Researcher: The starting design is an antibody Fv against the pyocin activator protein PrtN from Gammaproteobacteria, with each chain numbered sequentially.

The Fv: VH: EVQLVESGAEVKKPGSSVKVSCKASGGSTKDIIISWVRQAPGQGLEWMGRIDIDDGLKRYAQKFQGRVTITADESTSTAYMELSSLRSEDTAVYYCARDEIINGSIVPAYWGQGTTVTVSS VL: QSALTQPASVSGSLGQSVTISCTGTSSDVRGLEFVSWYQQHPGKAPNLMIYDTNRASGVSNRFSGSKSGNTASLTISGLQAEDEADYYCSSIGEGLRIVFGGGTKLTVL

The target: MAAPGTAGGGGFGTFWMLFGQFGATLTVEQLRDAFFPSSTMKTMANKHSAGLLPPRVGEVYDTRDVADWWDEQRKARAS

Modelled complex:
């Protein structure tokens, strides 16, 4: 499965790409590997503390929340 | 030492847009998180949003959602804040600040000199 | 998200101590767990003085921060003329946004 941010095929979007690779949840390490591969775990903790990551449920991320978050970050803007 | 240098003062007409830049230098080259804060004449500080320069992740204050666009250019360590549909109430000094994470909490620690934006007809 | 309430002004004489309060009106999230204080002279950018209860680098030990319940306090001892400025508290609000108090003008008499 291609890295997130790569255009998905046919009527499926970000959710299905992530679900196919990770299932229903991602760990912070999986989120890092998928979206921020050059970031350290400390950098991921800092992003979390800054409110820049998707909502967390316990120690994991719901794949739907991750997909929604990523699509919001990438939303079209004035050019 | 951490330094933030903002672009020069602007005079704008109502209905137009303004884009302010903030170039960061010094300090750690990792985790450069920039907040934008404005201050209208005689008023207090109002947070507008933040961005991680390295990857463009951002969060906006609800009040400014839909009118503010915060972007970054990692190669120049520069953040930008663009405010659209300007009104006279948007007349203010616009500060950028470098946020630091301390004990899991975010703090605007180092501030730019401010950019005065005047909106008048 | 709840506002942070500061007195509009406080005053004190040279050499005295003053305390500026910062009270949250609702703190269902992070509230006053981490409060920062800024000093702003006219025409200048804010300057970080206190983060939580720690002094920022280069800040005189005449400045101290404390908190109790839903109130944080900035205490300035041995008032000097240059302490005359505006002072803002800030904390973390809902969605990890930054919230500022309304500001307090300190007059040194």
């Amino acid at each position: 499965m291609a890295a997130p941010g790569t255009a998905g095929g046919g009527g499926f979007g970000t959710f299905w790409m992530l679900f196919g690779q990770f299932g229903a949840t991602l760990t912070v390490e999986q989120l890092r590997d998928a979206f921020f591969p050059s970031s350290t775990m400390k950098t991921m903790a800092n992003k979390h503390s800054a409110g820049l990551l998707p909502p967390r449920v316990g120690e994991v991320y719901d794949t739907r929340d991750v997909a929604d978050w990523w699509d919001e970050q990438r939303k079209a803007r004035a050019s | 030492e951490v330094q933030l240098v903002e672009s020069g003062a602007e005079v704008k007409k109502p209905g137009s847009s303004v884009k302010v830049s903030c170039k960061a230098s010094g300090g750690s080259t990792k985790d450069i998180i920039i907040s934008w804060v404005r201050q209208a004449p005689g008023q207090g500080l109002e947070w507008m949003g933040r961005i991680d320069i390295d990857d463009g992740l951002k969060r906006y204050a609800q009040k400014f959602q839909g009118r503010v666009t915060i972007t970054a250019d990692e190669s120049t360590s520069t953040a930008y804040m663009e405010l659209s549909s300007l009104r006279s109430e948007d007349t203010a000094v616009y500060y950028c600040a470098r946020d630091e994470i301390i004990n899991g909490s975010i703090v605007p620690a180092y501030w730019g000199q401010g950019t005065t934006v005047t909106v008048s007809s | 998200q709840s506002a942070l309430t500061q007195p509009a002004s406080v005053s004190g004489s040279l050499g005295q101590s003053v305390t500026i309060s910062c009270t949250g009106t609702s703190s269902d999230v992070r509230g006053l767990e981490f409060v920062s204080w800024y000093q702003q002279h006219p025409g200048k950018a804010p300057n970080l003085m206190i983060y939580d209860t720690n002094r920022a680098s280069g800040v005189s030990n005449r400045f101290s921060g404390s908190k109790s319940g839903n109130t944080a306090s900035l205490t300035i001892s041995g008032l000097q003329a240059e302490d005359e400025a505006d002072y803002y508290c800030s904390s973390i609000g809902e969605g990890l946004r930054i919230v500022f108090g309304g500001g307090t003008k300190l007059t040194v008499l």

How does it sit?

Modeller: It lies across a mostly helical patch. VH Asp52 and Asp55 form salt bridges with target Lys47, while VH Leu57 rests among target Phe36, Lys47, Leu52, Trp69 and Gln73. CDR-H1 meets target Thr43 and Asn46, and CDR-H3 and CDR-L3 gather around target Ser49 and Ala50. All structures and outcomes here are computed rather than measured, with binding judged by how a structure prediction model scores each variant's interface.

Researcher: What does VH Leu57→Tyr do in CDR-H2?

Modeller: Predicted affinity falls sharply from the start. Leucine fits against a largely hydrophobic cluster that includes target Phe36, Leu52 and Trp69, whereas the tyrosine variant cannot be placed reliably. Its ring and hydroxyl may be too bulky or polar for that space.

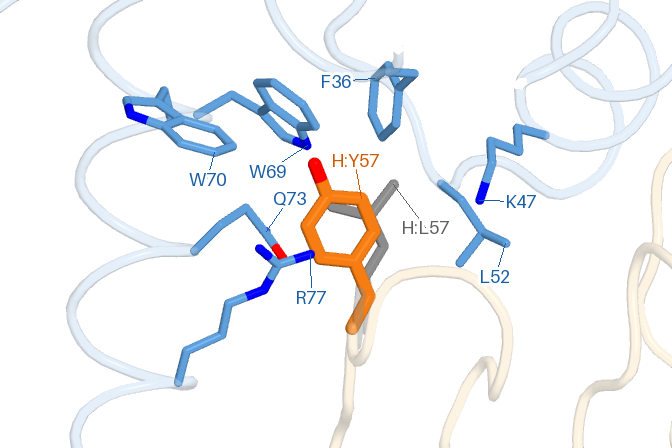
VH Leu57→Tyr near target Phe36, Leu52, Trp69 and Gln73, with the old side chain gray, the new one orange and target residues blue. Each close-up shows one of several predicted models, with close polar atoms joined by dashes; the description keeps to bonds found in a majority of the models.

Researcher: And VH Asp31→Ala, in CDR-H1?

Modeller: It is far inferior to the start by the score. Aspartate lies against target Thr43 and hydrogen-bonds to target Asn46. Alanine's methyl group cannot make that bond, which may be why no dependable binding arrangement emerges.

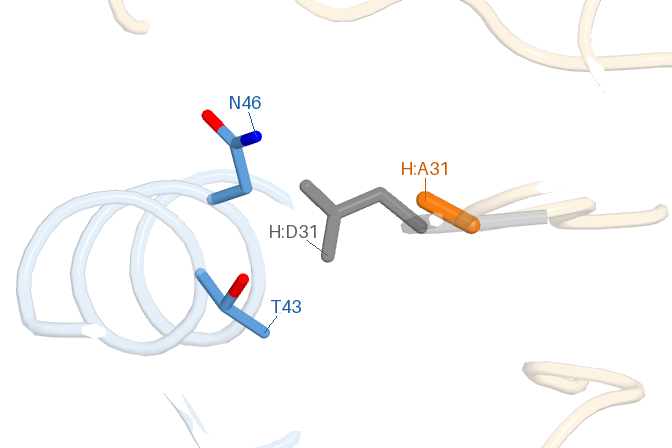
VH Asp31→Ala beside target Thr43 and Asn46.

Researcher: How does VH Arg59→Tyr fare in CDR-H2?

Modeller: It brings a large predicted loss. Arginine donates a hydrogen bond to the backbone of target Gly51, and with tyrosine the docking becomes uncertain. A rigid ring probably cannot reach that loop the way a long, flexible side chain does.

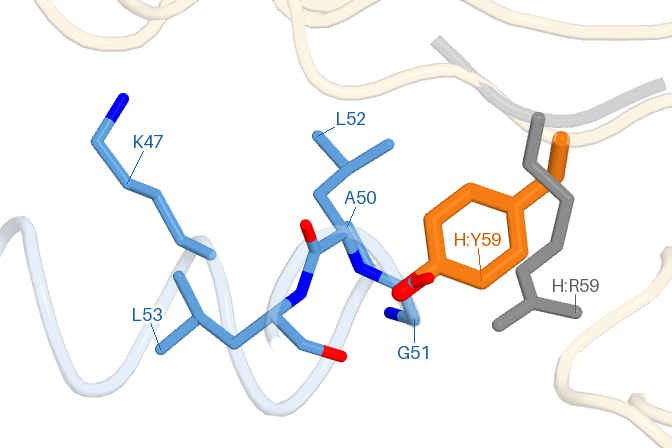
VH Arg59→Tyr, overlaid on the earlier design's pose, near target Ala50, Gly51 and Leu52.

Researcher: What about VH Asp55→Leu in the same loop?

Modeller: That is predicted to impair binding severely. Leucine has no charge to sustain aspartate's salt bridge with target Lys47, and the model finds no convincing complex. This suggests that an acidic group suits the neighbourhood better than a hydrocarbon.

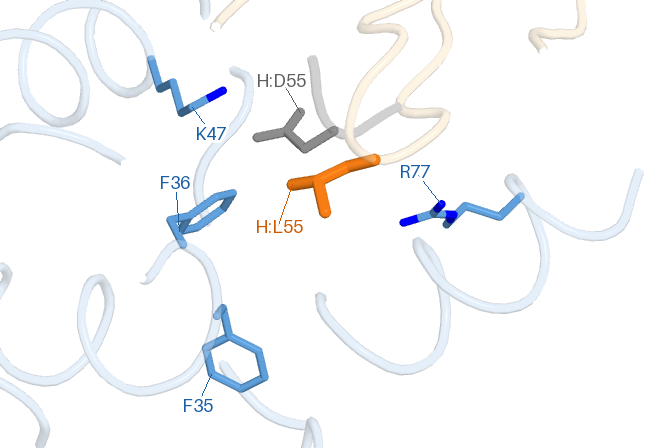
VH Asp55→Leu with target Phe36, Lys47 and Arg77.

Researcher: What follows from VH Arg50→Trp, at the beginning of CDR-H2?

Modeller: It underperforms badly in silico, so the start remains the running best. Arginine hydrogen-bonds to the backbone of target Ala50 and lies along that residue and target Leu52. Tryptophan's broad ring may be unable to do both, though its placement is too uncertain to tell.

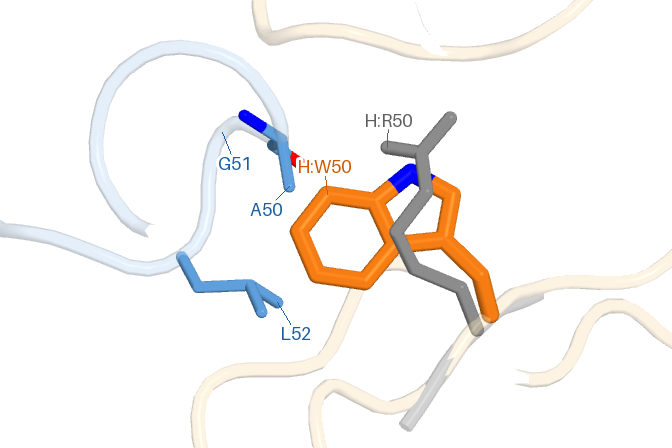
VH Arg50→Trp, superimposed on the earlier design's pose, beside target Ala50, Gly51 and Leu52.

Researcher: And VH Lys58→Thr, also in CDR-H2?

Modeller: Predicted affinity rises, and this becomes the running best. Both residues make a backbone hydrogen bond to target Gln73, so the contacts don't explain the gain. Threonine favors extended backbone shapes and might steady this stretch.

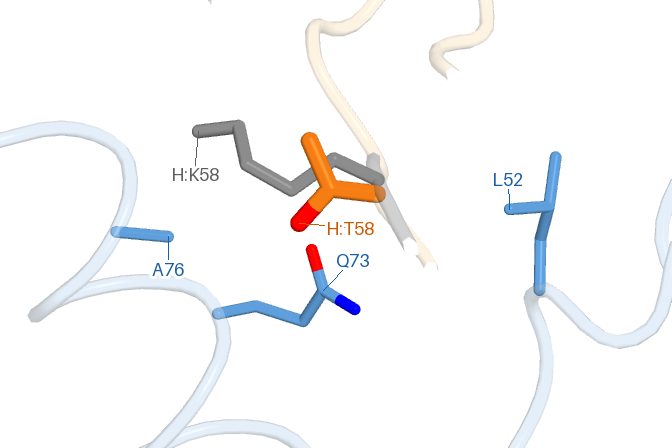
VH Lys58→Thr near target Leu52, Gln73 and Ala76.

Researcher: With that threonine carried forward, what does VH Asp31→Asn do?

Modeller: Predicted affinity falls steeply. Aspartate's contacts with target Thr43 and Asn46 give way to an unreliable model of the complex. Asparagine is similar in size and can still hydrogen-bond, so the position seems to depend on the negative charge or on the carboxylate's way of accepting bonds.

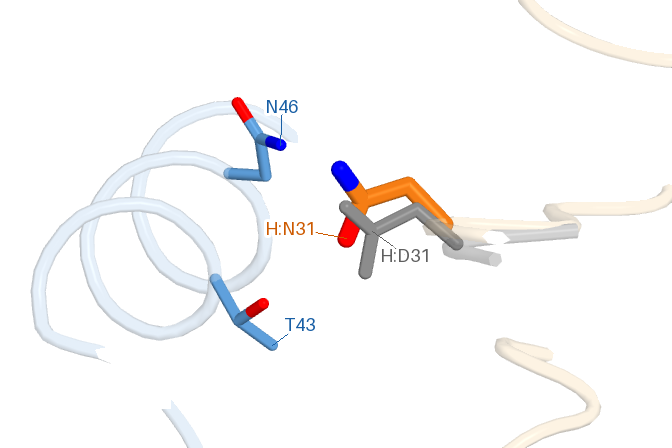
VH Asp31→Asn, placed on the earlier design's pose, with target Thr43 and Asn46.

Researcher: How about VH Thr58→Asp?

Modeller: It is far inferior by the score, and threonine stays. The backbone bond to target Gln73 needs no particular side chain in principle, yet the aspartate variant has no trustworthy docking. Aspartate is less suited to extended strands than lysine or threonine, so local shape may be the reason.

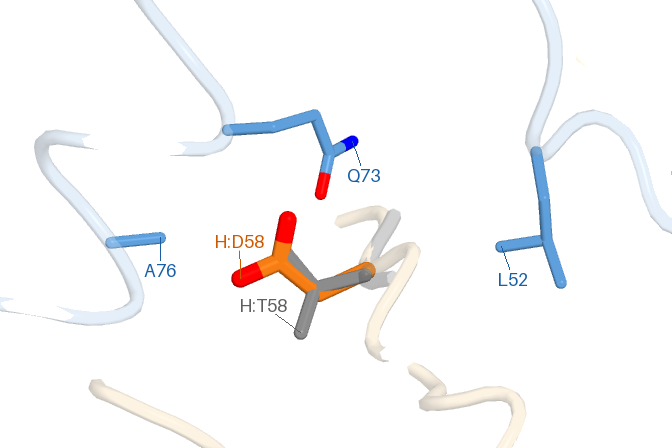
VH Thr58→Asp, overlaid on the earlier design's pose, near target Leu52, Gln73 and Ala76.

Researcher: In CDR-L3, what comes of VL Leu96→Ala?

Modeller: It outperforms the running best in silico and is kept. Leucine touches target Ser49, Ala50 and Gly51, while alanine retains only the Ala50 contact. Less contact doesn't itself explain a gain, but a smaller side chain may let neighbouring loops settle more comfortably.

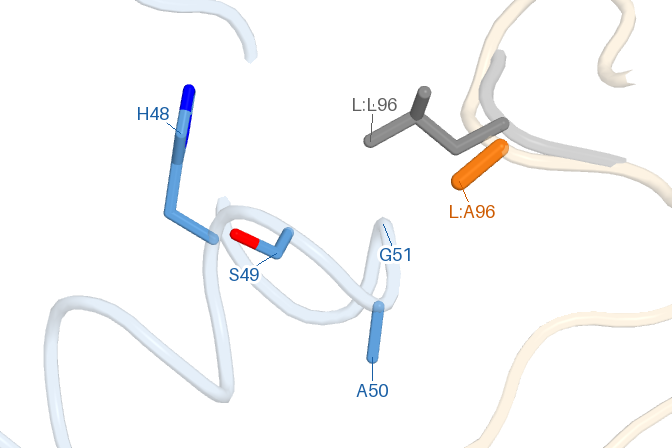
VL Leu96→Ala beside target Ser49, Ala50 and Gly51.

Researcher: Back in CDR-H2, what does VH Asp55→Glu do?

Modeller: It is predicted to improve binding and joins the running best. The backbone hydrogen bond to target Arg77 persists, but glutamate leans on target Phe36 instead of pairing with target Lys47. VH Asp54 takes up that salt bridge, and VH Asp52 gains contact with target Leu52. The longer side chain seems to add packing while keeping the loop acidic, which leucine could not do.

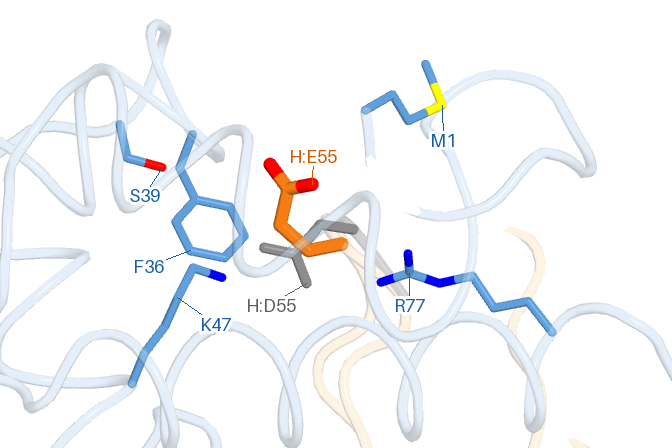
VH Asp55→Glu with target Phe36, Ser39, Lys47 and Arg77.

Researcher: And the round with VH Leu57→Val?

Modeller: It gives a large predicted loss. Valine touches the same target residues as leucine, Phe36, Leu52, Trp69 and Gln73, so the partners alone don't account for it. The shorter side chain may fill the space less snugly. Taken with tyrosine, that suggests a narrow tolerance for size and shape.

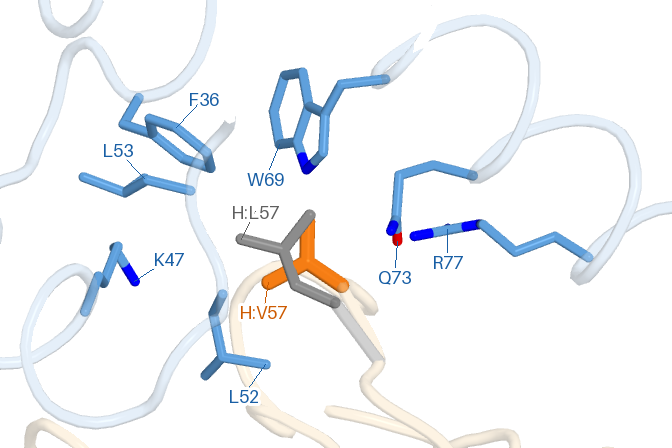
VH Leu57→Val among target Phe36, Leu52, Trp69 and Gln73.

Researcher: What happens with VH Arg50→Gly?

Modeller: Predicted affinity falls a long way. Glycine makes no lasting contact, giving up arginine's bond to the target Ala50 backbone and its packing against target Ala50 and Leu52. VH Arg59 now reaches target Leu52, apparently without compensating. Since tryptophan also fares poorly, bulk alone is unlikely to replace arginine's reach and hydrogen bonding.

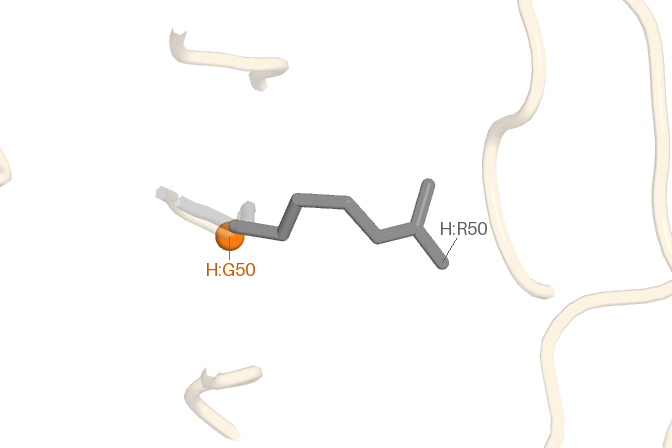
VH Arg50→Gly, with the old binder superimposed on the new pose and no target residue near enough to draw.

Researcher: In CDR-H3, how does VH Ile101→Val compare?

Modeller: It is about level by the score, so isoleucine stays. Both side chains rest against target Asn46 and Ser49, which suggests that isoleucine's extra carbon contributes little here.

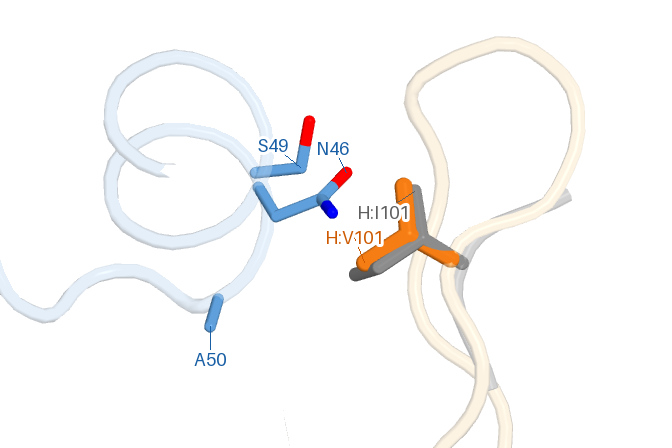
VH Ile101→Val near target Asn46, Ser49 and Ala50.

Researcher: What about VH Asp54→Phe in CDR-H2?

Modeller: It underperforms in silico. Aspartate's salt bridge to target Lys47 disappears, and the ring only grazes target Ser38. VH Glu55 gains a hydrogen bond to target Ser39 and packing against target Lys47, but these apparently don't repay the lost charge pairing.

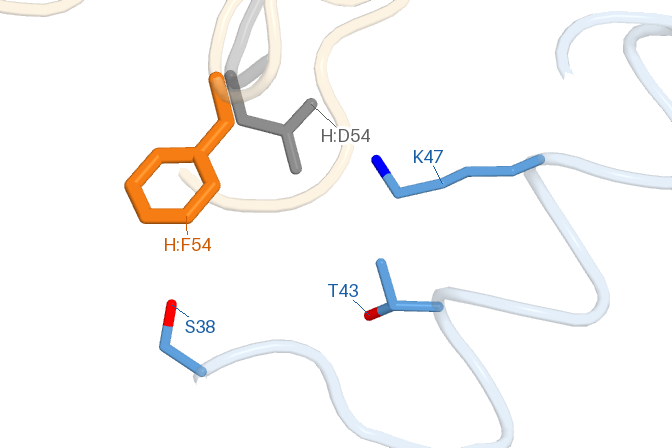
VH Asp54→Phe with target Ser38, Thr43 and Lys47.

Researcher: And VH Gly104→Ser in CDR-H3?

Modeller: Predicted affinity is essentially unchanged, and glycine is retained. Either residue makes the backbone hydrogen bond to target Ser49, so a small side chain appears to fit without adding anything useful.

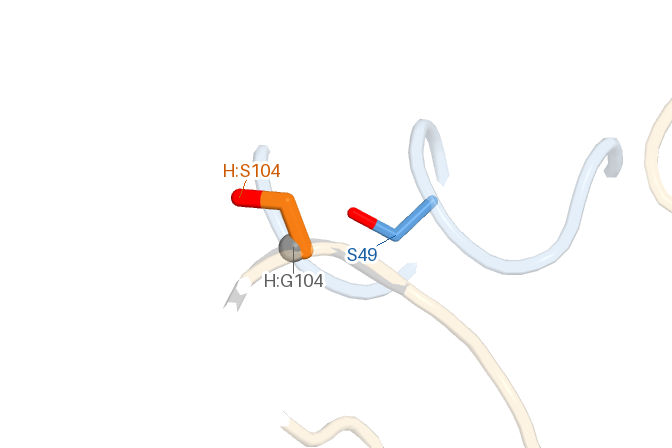
VH Gly104→Ser beside target Ser49.

Researcher: How does VH Asp52→Gln turn out in CDR-H2?

Modeller: It is predicted to impair binding. Neutral glutamine still touches target Leu52 but loses the salt bridge to target Lys47. VH Glu55 pairs with that lysine, while VH Asp54 lets go of it and VH Leu57 loses contact with target Trp69. The aspartate may therefore help organize the whole loop.

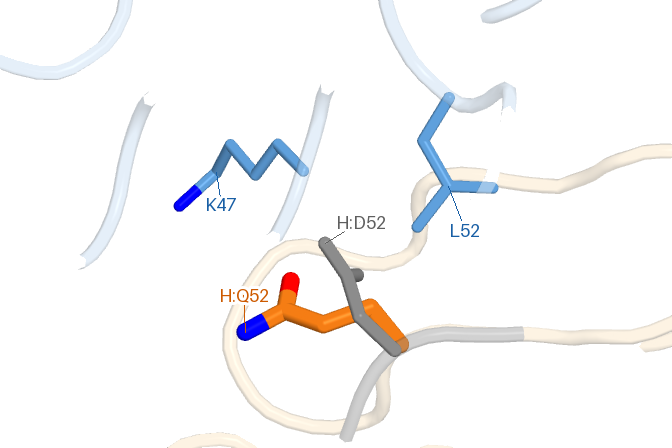
VH Asp52→Gln near target Lys47 and Leu52.

Researcher: What does VH Ile33→Trp do in CDR-H1?

Modeller: It is far inferior to the running best by the score. Isoleucine only brushes target Asn46 and Ala50, whereas tryptophan presses against both, and VH Glu55 gains packing and a salt bridge with target Lys47. However, VH Asp31 loses a hydrogen bond to target Thr43, and VH Arg50 loses its packing against target Ala50 and Leu52. The large ring probably makes its contacts at its neighbours' expense.

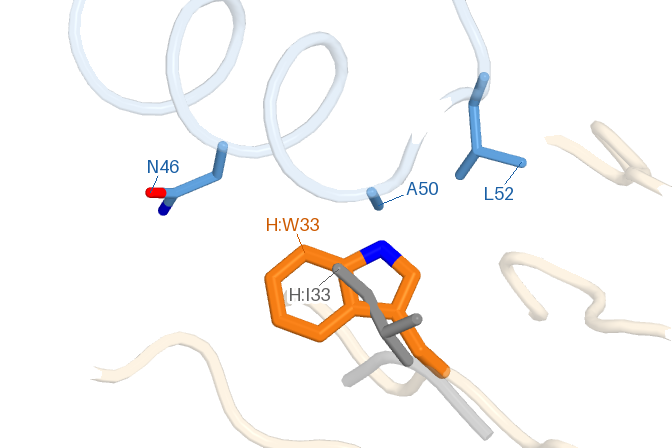
VH Ile33→Trp with target Asn46, Ala50 and Leu52.

Researcher: And VH Asp31→Ser?

Modeller: That is a predicted loss. In the running best, aspartate hydrogen-bonds to target Thr43 and Asn46, while the shorter serine hardly reaches either. It does less harm than alanine or asparagine did in earlier backgrounds, but all of them point to a preference for the carboxylate.

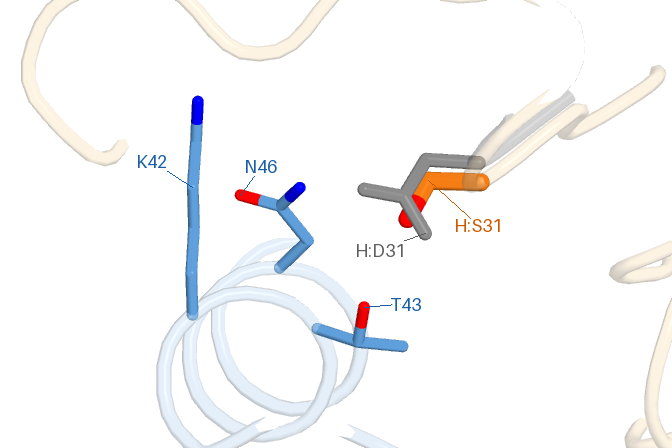
VH Asp31→Ser beside target Lys42, Thr43 and Asn46.

Researcher: Which design is best overall?

Modeller: The one carrying VH Lys58→Thr, VL Leu96→Ala and VH Asp55→Glu, which is far superior to the start by the score and has a confidently predicted interface.

Its sequence: VH: EVQLVESGAEVKKPGSSVKVSCKASGGSTKDIIISWVRQAPGQGLEWMGRIDIDEGLTRYAQKFQGRVTITADESTSTAYMELSSLRSEDTAVYYCARDEIINGSIVPAYWGQGTTVTVSS VL: QSALTQPASVSGSLGQSVTISCTGTSSDVRGLEFVSWYQQHPGKAPNLMIYDTNRASGVSNRFSGSKSGNTASLTISGLQAEDEADYYCSSIGEGARIVFGGGTKLTVL

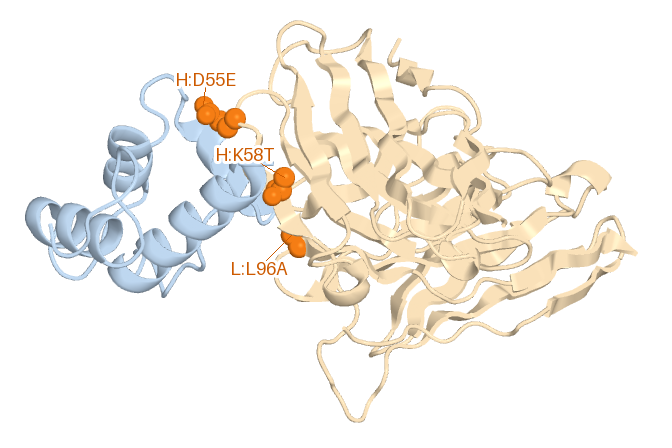
The whole final complex, with the target pale blue, the binder pale orange and the side chains that differ from the start as orange spheres.

Researcher: So what does this target want from a binder?

Modeller: The predictions favor an acidic CDR-H2, with VH Asp52 and Asp54 pairing with target Lys47 and VH Glu55 lying against target Phe36. They favor leucine at VH 57 for the hydrophobic cluster, aspartate at VH 31 for target Thr43 and Asn46, and arginines at VH 50 and 59 near the target's Ala50 to Leu52 stretch. Threonine is preferred at VH 58 and a small alanine at VL 96, while VH 101 tolerates valine and VH 104 tolerates serine.

They argue against neutralizing those acidic residues, shortening VH Leu57 or Arg50, or placing aspartate at VH 58. The aromatic replacements at VH 33, 50, 54, 57 and 59 all lower predicted affinity, so this surface appears to reward well-placed charge and closely fitted side chains over added bulk.